Reading substitutions in a minibinder for a YdeI/OmpD-associated protein

The target is a bacteriocin-protection protein of the YdeI/OmpD-associated family: MWFAAGVTQDLEIVAFESAEAFEAWLGENHAVSPGIWLKLRKKGPGIVALDYVQALEVALCFGWIDGQKGKFDDQWWLQRFTPRTPRSKWSKVNRDRAAALIEQGRMRPPGQAEVDRAKADGRWEAAYDGVKTATVPDDLAAALSANPGAAKFFETLDRQNRYAILYRIQDAKKAETRARRIEKYVAMLAKGEKLHP

The starting design is an 88-residue minibinder: MENFKFDRSALKDPYNRKKIEKVLALIREIEESGEDDDDALETINALKVDIAFRLLGPGADDDSIEKLMHFMANSDFEELKAFLKQAL

Computed backbone of the complex, before any changes:
């Protein structure tokens, strides 16, 4: 089942003419606004307007992050943007984007503060891969090599079950938690069991 | 709302319903206290991940997996509550 196009009316719907206009608004509002539904123009020939990538980069500079999409009409769609919280995770893609913004001298103090917080609490190192790029890390590979039955069963997993294991291992912020999860999942695999039958 | 494929019938499973109810209760406790509770937040994260992978089911394409995991990773409590309440 698909979500309806109904955005919650908990946040203001706003449009900006340019990345510069959105940046100016965030400069004044990033610390006090609970978030917005950003109205974005659907792509088409000859259309020059604030686009998703520009909006995301500006948002990252002010410690904001994108959320769900919403439907609006044939010409516009909605993208939710809200302040990051201590709970907000980092994708490796957005970690790389934030790093590039810092290197370019574009990062603003509130965005830098969110990066610093993520580095301090382990979320930066725990940045997750998407399903297309996730690989078996060296410690899991070593543990599987030490248990041939688990390794054989692991090779039979569908993509969703494989990624579920990889995601949970990389999501561990502490080394002890990561090691415990590897041990748990290798034991589970050795029994021929999977997370999502 | 976002257009991603997952098996919503999995939300009707009593086990998933219990996980959803627990997440909603923990969010309420955090909102009522006004303070983040690290144990509650870790429990919410673990349950979100379990719910997400259960919803994806076997055969989910890469685009659907990435969209749902991005949502779970970055949703605020209002988004998350709205999403999970649709299952109840």
């Amino acid at each position: 089942m698909w979500f309806a196009a109904g955005v919650t009316q908990d946040l203001e719907i706003v449009a900006f003419e340019s990345a510069e206009a959105f940046e100016a608004w965030l400069g004044e509002n990033h610390a006090v606004s609970p978030g917005i539904w950003l109205k974005l123009r659907k792509k088409g020939p000859g259309i020059v307007a604030l686009d998703y990538v520009q909006a995301l980069e500006v948002a990252l500079c002010f410690g904001w992050i994108d959320g769900q999409k919403g439907k609006f009409d044939d010409q516009w769609w909605l993208q939710r943007f809200t302040p990051r919280t201590p709970r907000s995770k980092w994708s490796k893609v957005n970690r790389d984007r934030a790093a590039a913004l810092i290197e370019q001298g574009r990062m603003r103090p509130p965005g830098q503060a969110e990066v610093d917080r993520a580095k301090a609490d382990g979320r930066w190192e725990a940045a997750y891969d998407g399903v297309k790029t996730a690989t078996v890390p060296d410690d899991l590979a070593a543990a599987l090599s030490a248990n041939p039955g688990a390794a054989k069963f692991f090779e039979t997993l569908d993509r969703q079950n494989r990624y579920a294991i990889l995601y949970r291992i990389q999501d561990a912020k502490k080394a002890e938690t990561r090691a415990r999860r590897i041990e748990k999942y290798v034991a589970m695999l050795a029994k021929g069991e999977k997370l999502h039958p | 709302m976002e257009n991603f494929k997952f098996d919503r019938s999995a939300l009707k499973d009593p086990y998933n319903r219990k996980k959803i109810e627990k997440v909603l209760a923990l969010i309420r406790e955090i909102e009522e206290s006004g303070e983040d509770d690290d144990d509650a937040l870790e429990t919410i994260n673990a349950l979100k991940v379990d719910i997400a992978f259960r919803l994806l089911g076997p055969g989910a394409d890469d685009d659907s997996i990435e969209k749902l995991m991005h949502f779970m990773a970055n949703s605020d409590f209002e988004e998350l509550k709205a999403f999970l309440k649709q299952a109840l």

The site spans target helices bearing Val131, Arg159, Tyr163, Tyr167 and Arg168, strands bearing Ile65, Gln68 and Arg80, and a loop bearing Arg87 and Lys89. All structures here are computed, so every effect on binding is a prediction, not a measurement. Each trial alters the running best, initially the starting design, and only an improvement is carried forward.

What do R8K and D62Q do to predicted affinity? They reduce it. Binder Gln62 still rests against target Val131, Lys132 and Arg159 but lacks aspartate's salt bridge to Arg159. Since binder position 8 has little contact before or after, the lost charge is the likelier cause.

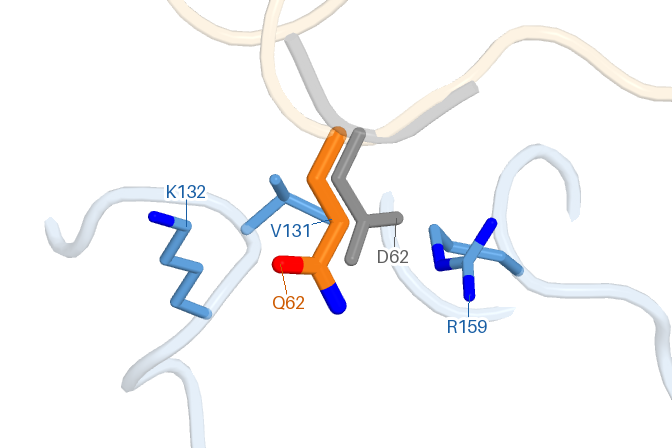
D62Q, with the old side chain in gray, the new in orange, and target Val131, Lys132 and Arg159 in blue. Dashes in these pictures mark polar contacts in a single prediction; some don't hold up in repeat predictions, and the text doesn't count them.

Is the E2D, E79K variant likely to gain or lose affinity? It is predicted to lose a great deal. Binder Glu2 originally lies against target Gln68 and Lys69, while binder Glu79 pairs with target Arg80. Lysine could repel that arginine, but the variant cannot be placed reliably, so its contacts are unknown.

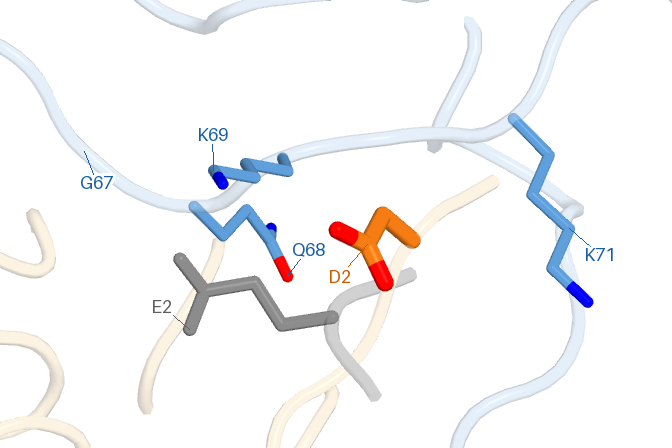
E2D overlaid on the earlier pose, near target Gln68, Lys69 and Lys71.

True or false: the D61W, D62E variant is predicted to bind less tightly than the running best? True, by a wide margin. Binder position 61, previously free, now meets target Val131, Arg159, Gln160 and Tyr163, while binder Glu62 only grazes Arg159. The charge survives but the salt bridge does not, perhaps because of glutamate's length or its bulky new neighbor.

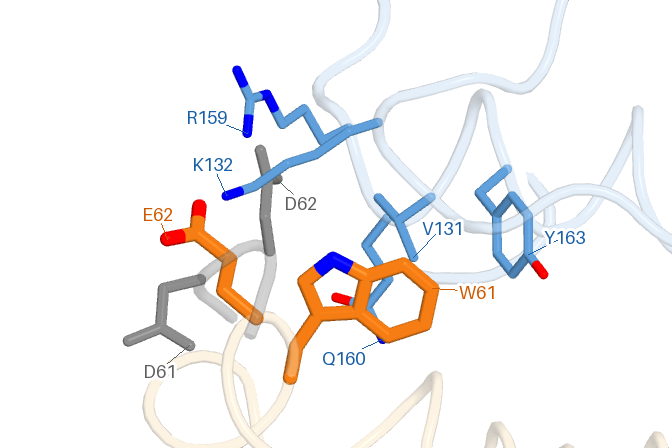
D61W and D62E with target Val131, Lys132, Arg159, Gln160 and Tyr163.

Is the F4W, F53S variant a tighter or a looser binder than the running best? It is predicted to be far looser. Binder Phe4 hardly reaches the target, whereas binder Phe53 nestles among target Gln160, Tyr163, Ala164, Tyr167 and His196. No dependable pose emerges, but a small, polar serine probably cannot replace that ring.

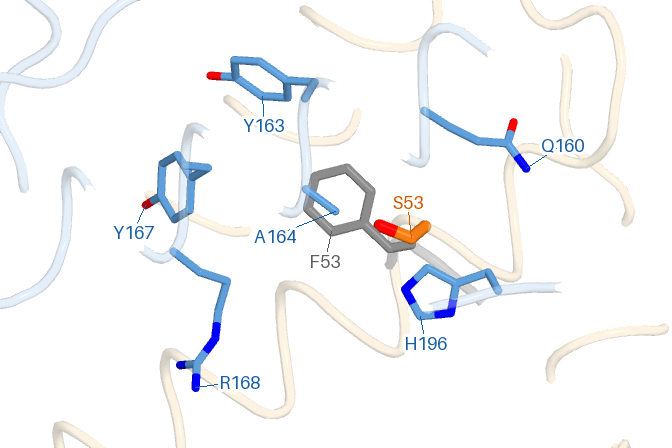
F53S with target Gln160, Tyr163, Ala164, Tyr167 and His196.

Do F53I and N74R compromise recognition of the target? Yes, predicted recognition suffers badly. Binder Ile53 loses the ring's contacts with target Tyr163 and Tyr167, and the binder shifts. Binder position 74 trades contact with target Ile65 for a salt bridge to target Asp66. Either substitution could contribute, but hydrophobicity alone may not suffice at position 53.

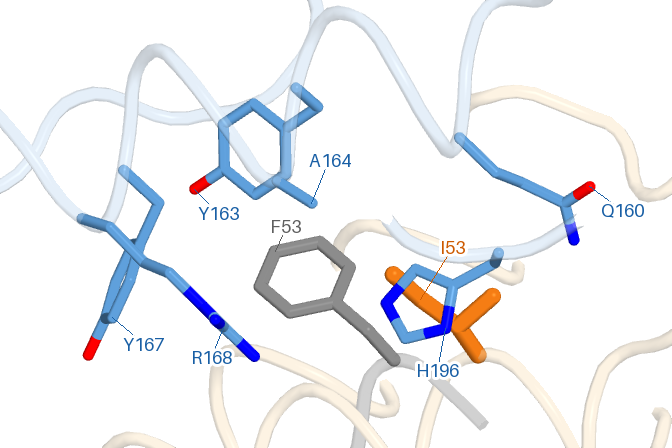
F53I with target Gln160, Tyr163, Ala164, Tyr167 and His196.

Is the R8E, D76S variant worse at binding than the running best? Yes, it is predicted to be worse. Binder Glu8 settles against target Met1, and the two chains' N-terminal segments gain backbone hydrogen bonds. However, binder Ser76 lacks aspartate's salt bridge to target Arg80, and binder Asn45 loses hydrogen bonds to target Lys89 and Asp171. These losses may outweigh the gains.

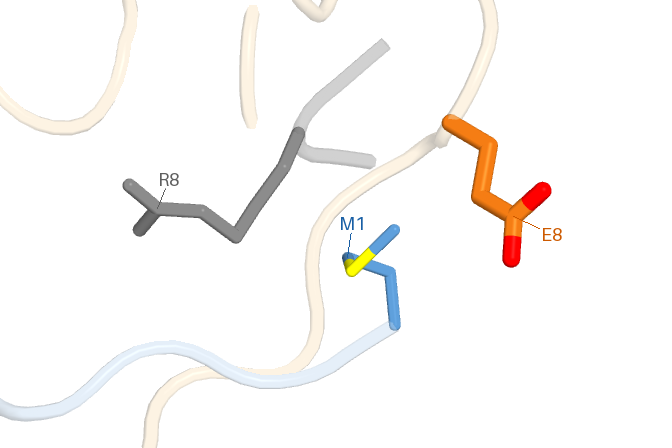
R8E beside target Met1, with the old binder overlaid on the new pose.

What do E2I and F53G do to predicted affinity? They reduce it sharply. Binder Ile2 leaves target Gln68 and only brushes Lys69. Binder Gly53 keeps the backbone hydrogen bond to target Gln160 but none of the ring's packing, suggesting that the side chain matters more than that bond.

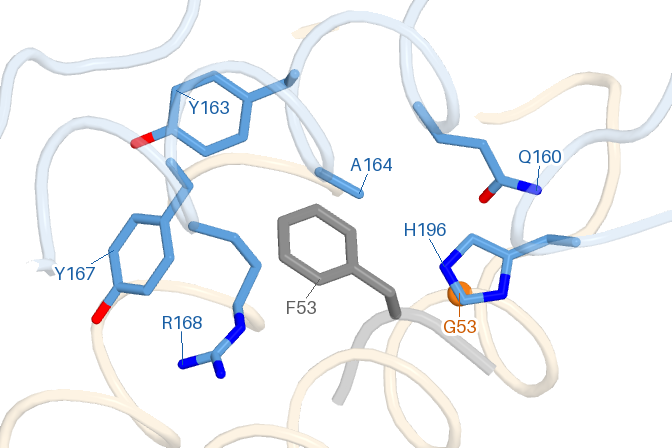
F53G with target Gln160, Tyr163, Ala164, Tyr167 and His196.

Is the F53W, Q86I variant likely to gain or lose affinity? Likely neither; predicted affinity holds, and the running best stays. Binder Trp53 keeps contact with target Gln160 and exchanges its other partners for Val131 and Arg159. Binder Ile86 meets target Phe3, as glutamine does. A large aromatic side chain seems acceptable at position 53 even when seated differently.

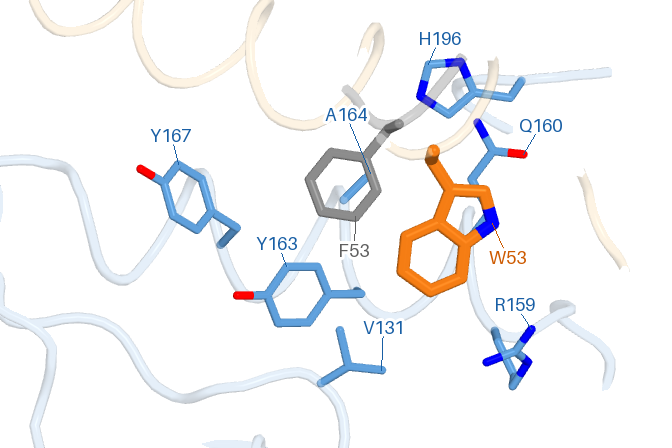
F53W with target Val131, Arg159, Gln160, Tyr163 and Tyr167.

True or false: the R8V, V49W variant is predicted to bind less tightly than the running best? True, much less tightly. Binder Val8 makes firmer contact with target Met1 and Phe3. Binder Trp49 keeps target Tyr167 but loses Arg168, and binder Phe53 no longer packs against target Gln160. Tryptophan may be too bulky for valine's place.

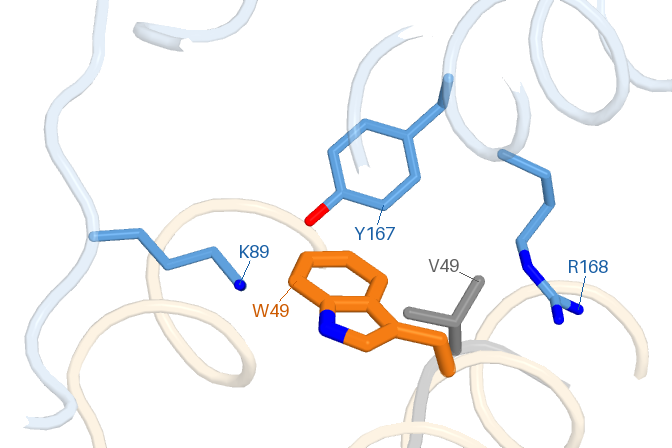
V49W with target Lys89, Tyr167 and Arg168.

Is the M1W, N3I variant a tighter or a looser binder? Neither; predicted affinity roughly matches the running best, which stays. Binder position 1 exchanges several glancing contacts for packing against target Gly70, and the previously free binder position 3 skims target Ala4 and Ala5. These loop contacts appear to add little.

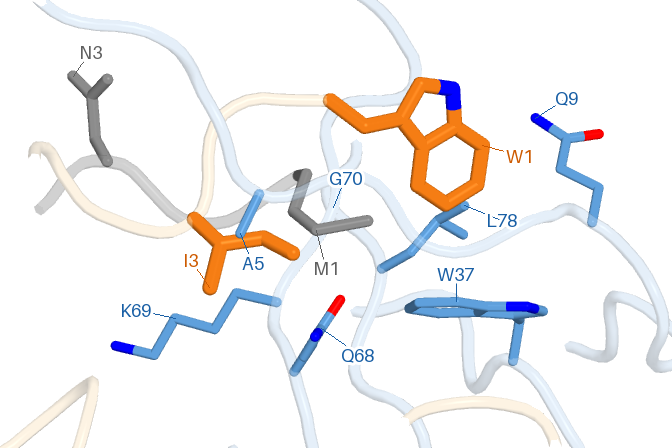
M1W and N3I with target Ala5, Trp37, Gln68, Lys69 and Gly70.

Do M69K and D76Q compromise recognition? Yes, severely in the prediction. Binder position 69 moves from target Tyr167 to Val131 and Tyr163, hydrogen bonding to the latter. Binder Gln76 touches target Thr85 and gives up the Arg80 salt bridge. Both that loss and placing a charge among largely nonpolar side chains could be costly.

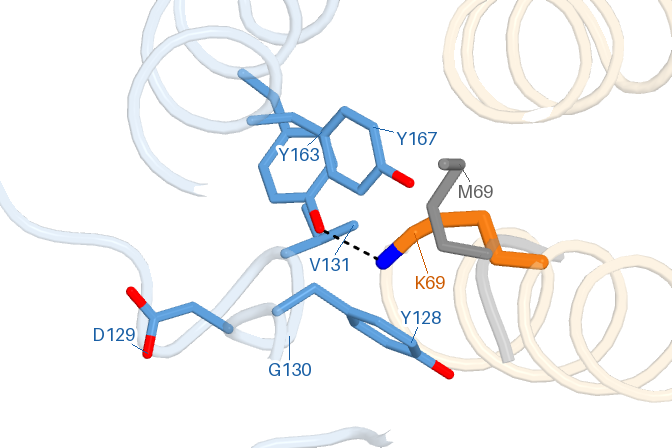
M69K with target Tyr128, Val131, Tyr163 and Tyr167.

Is the E2W, R54H variant worse at binding than the running best? No, it is predicted to be better, and both substitutions carry forward. Binder Trp2 keeps target Gln68, leaves Lys69 and adds Ala5 and Trp37. Binder His54 drops arginine's faint contacts with target Gln160 and His196. Elsewhere, binder Asp38 gains a salt bridge to target Lys173. Added nonpolar packing may help, but neither substitution is tested alone.

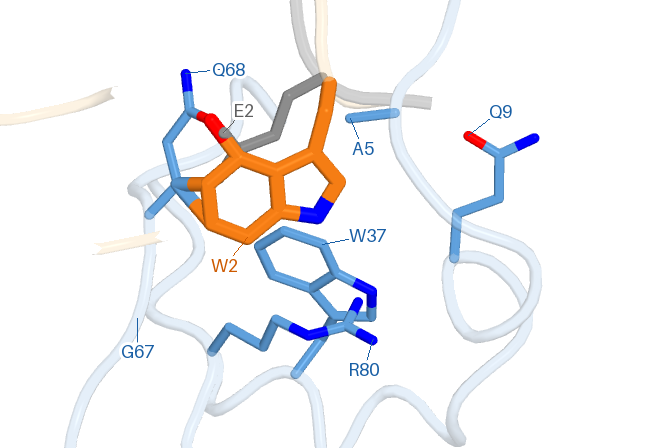
E2W near target Ala5, Trp37 and Gln68, with the old binder overlaid on the new pose.

What do E42G and E79Q do to predicted affinity? They lower it greatly. Binder Gly42 loses a salt bridge to target Arg181 and a hydrogen bond to the Lys173 backbone, and glycine can also destabilize a helix. Binder Gln79 hydrogen bonds to target Gln68 and Arg80 but lacks glutamate's salt bridge to Arg80. Either missing charge could matter.

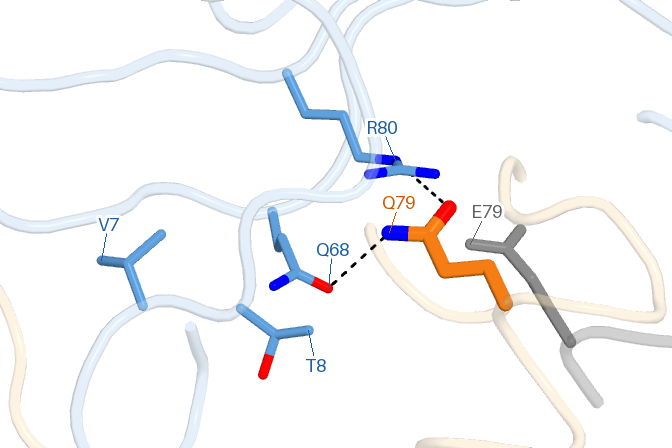
E79Q with target Val7, Thr8, Gln68 and Arg80.

Is the N74W, E79L variant likely to gain or lose affinity? A large loss is expected. Binder Trp74 lies along target Ile65, Asp66 and Gly67, without asparagine's hydrogen bond to the Asp66 backbone. Binder Leu79 touches target Val7 and Arg80 but cannot form the salt bridge. Packing seems a poor replacement for these polar interactions.

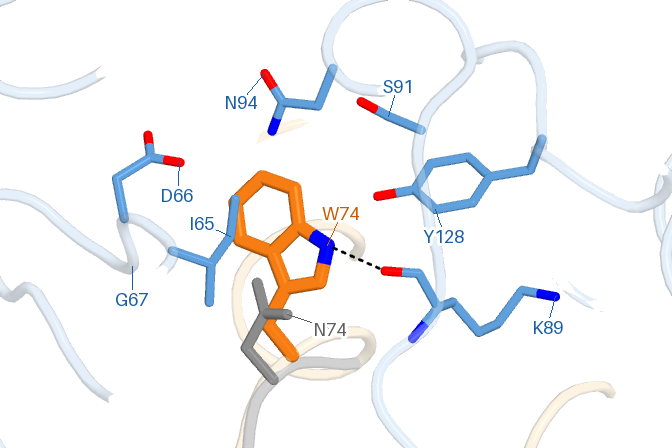
N74W with target Ile65, Asp66, Gly67 and Lys89.

True or false: the W2E, A73F variant is predicted to bind less tightly than the running best? False; predicted binding is tighter, and this becomes the running best. Binder Ala73 touches only target Lys89, whereas Phe73 also reaches target Tyr128 and Tyr167 and makes a backbone hydrogen bond with Lys89. Binder position 2, glutamate again, leaves target Ala5, Trp37 and Gln68 for Lys71. Aromatic packing plausibly explains the gain, although the two effects are not separated.

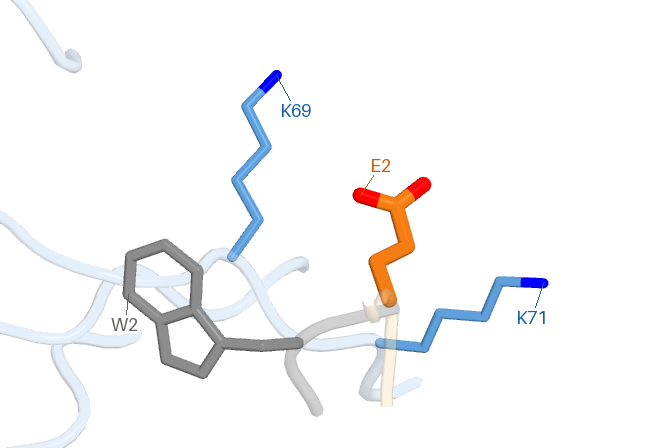
W2E near target Lys69 and Lys71, with the old binder overlaid on the new pose.

Is the D50S, Q86M variant a tighter or a looser binder than the running best? It is modeled as far looser. Binder Ser50 loses aspartate's salt bridge to target Arg168 and hydrogen bond to His196, and the pose moves. Binder Met86 loses only light contact with target Ala4, Ala5 and Gly6, making D50S the likelier cause.

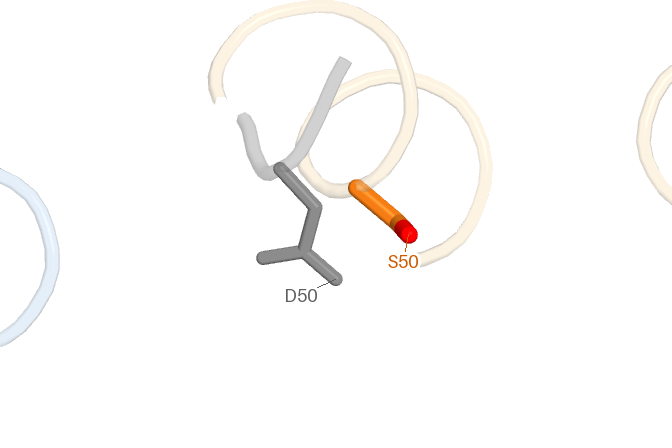
D50S, with the old binder overlaid on the new pose.

The overall best carries R54H and A73F and is predicted to bind far better than the start: MENFKFDRSALKDPYNRKKIEKVLALIREIEESGEDDDDALETINALKVDIAFHLLGPGADDDSIEKLMHFMFNSDFEELKAFLKQAL

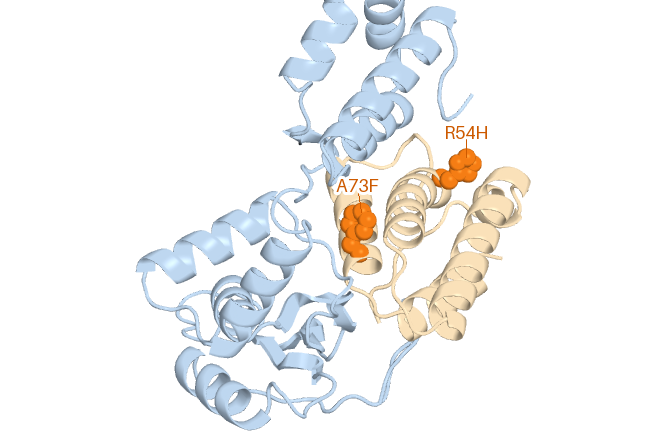
The final complex, with the target in pale blue, the binder in pale orange, and the R54H and A73F side chains as orange spheres.

The predictions favor aromatic side chains against the target's tyrosines. In the confidently modeled final interface, binder Phe53 meets target Val131, Arg159, Gln160 and Tyr163, while binder Phe73 meets target Lys89, Tyr128 and Tyr167. They also favor acids facing the target's arginines: binder Glu42, Asp50, Asp62 and Glu79 pair with target Arg181, Arg168, Arg159 and Arg80, respectively. Compact valine appears to suit binder position 49, and methionine position 69. The binder's N-terminal loop seems more permissive, and the contacts do not explain any benefit from binder His54.

Because substitutions come in pairs, these preferences are inferences. The predictions argue against small or aliphatic residues at binder position 53, bulk at 49 or 61, lysine at 69, and neutralizing or reversing the acids that face arginines, including Asp76, even when new contacts appear elsewhere.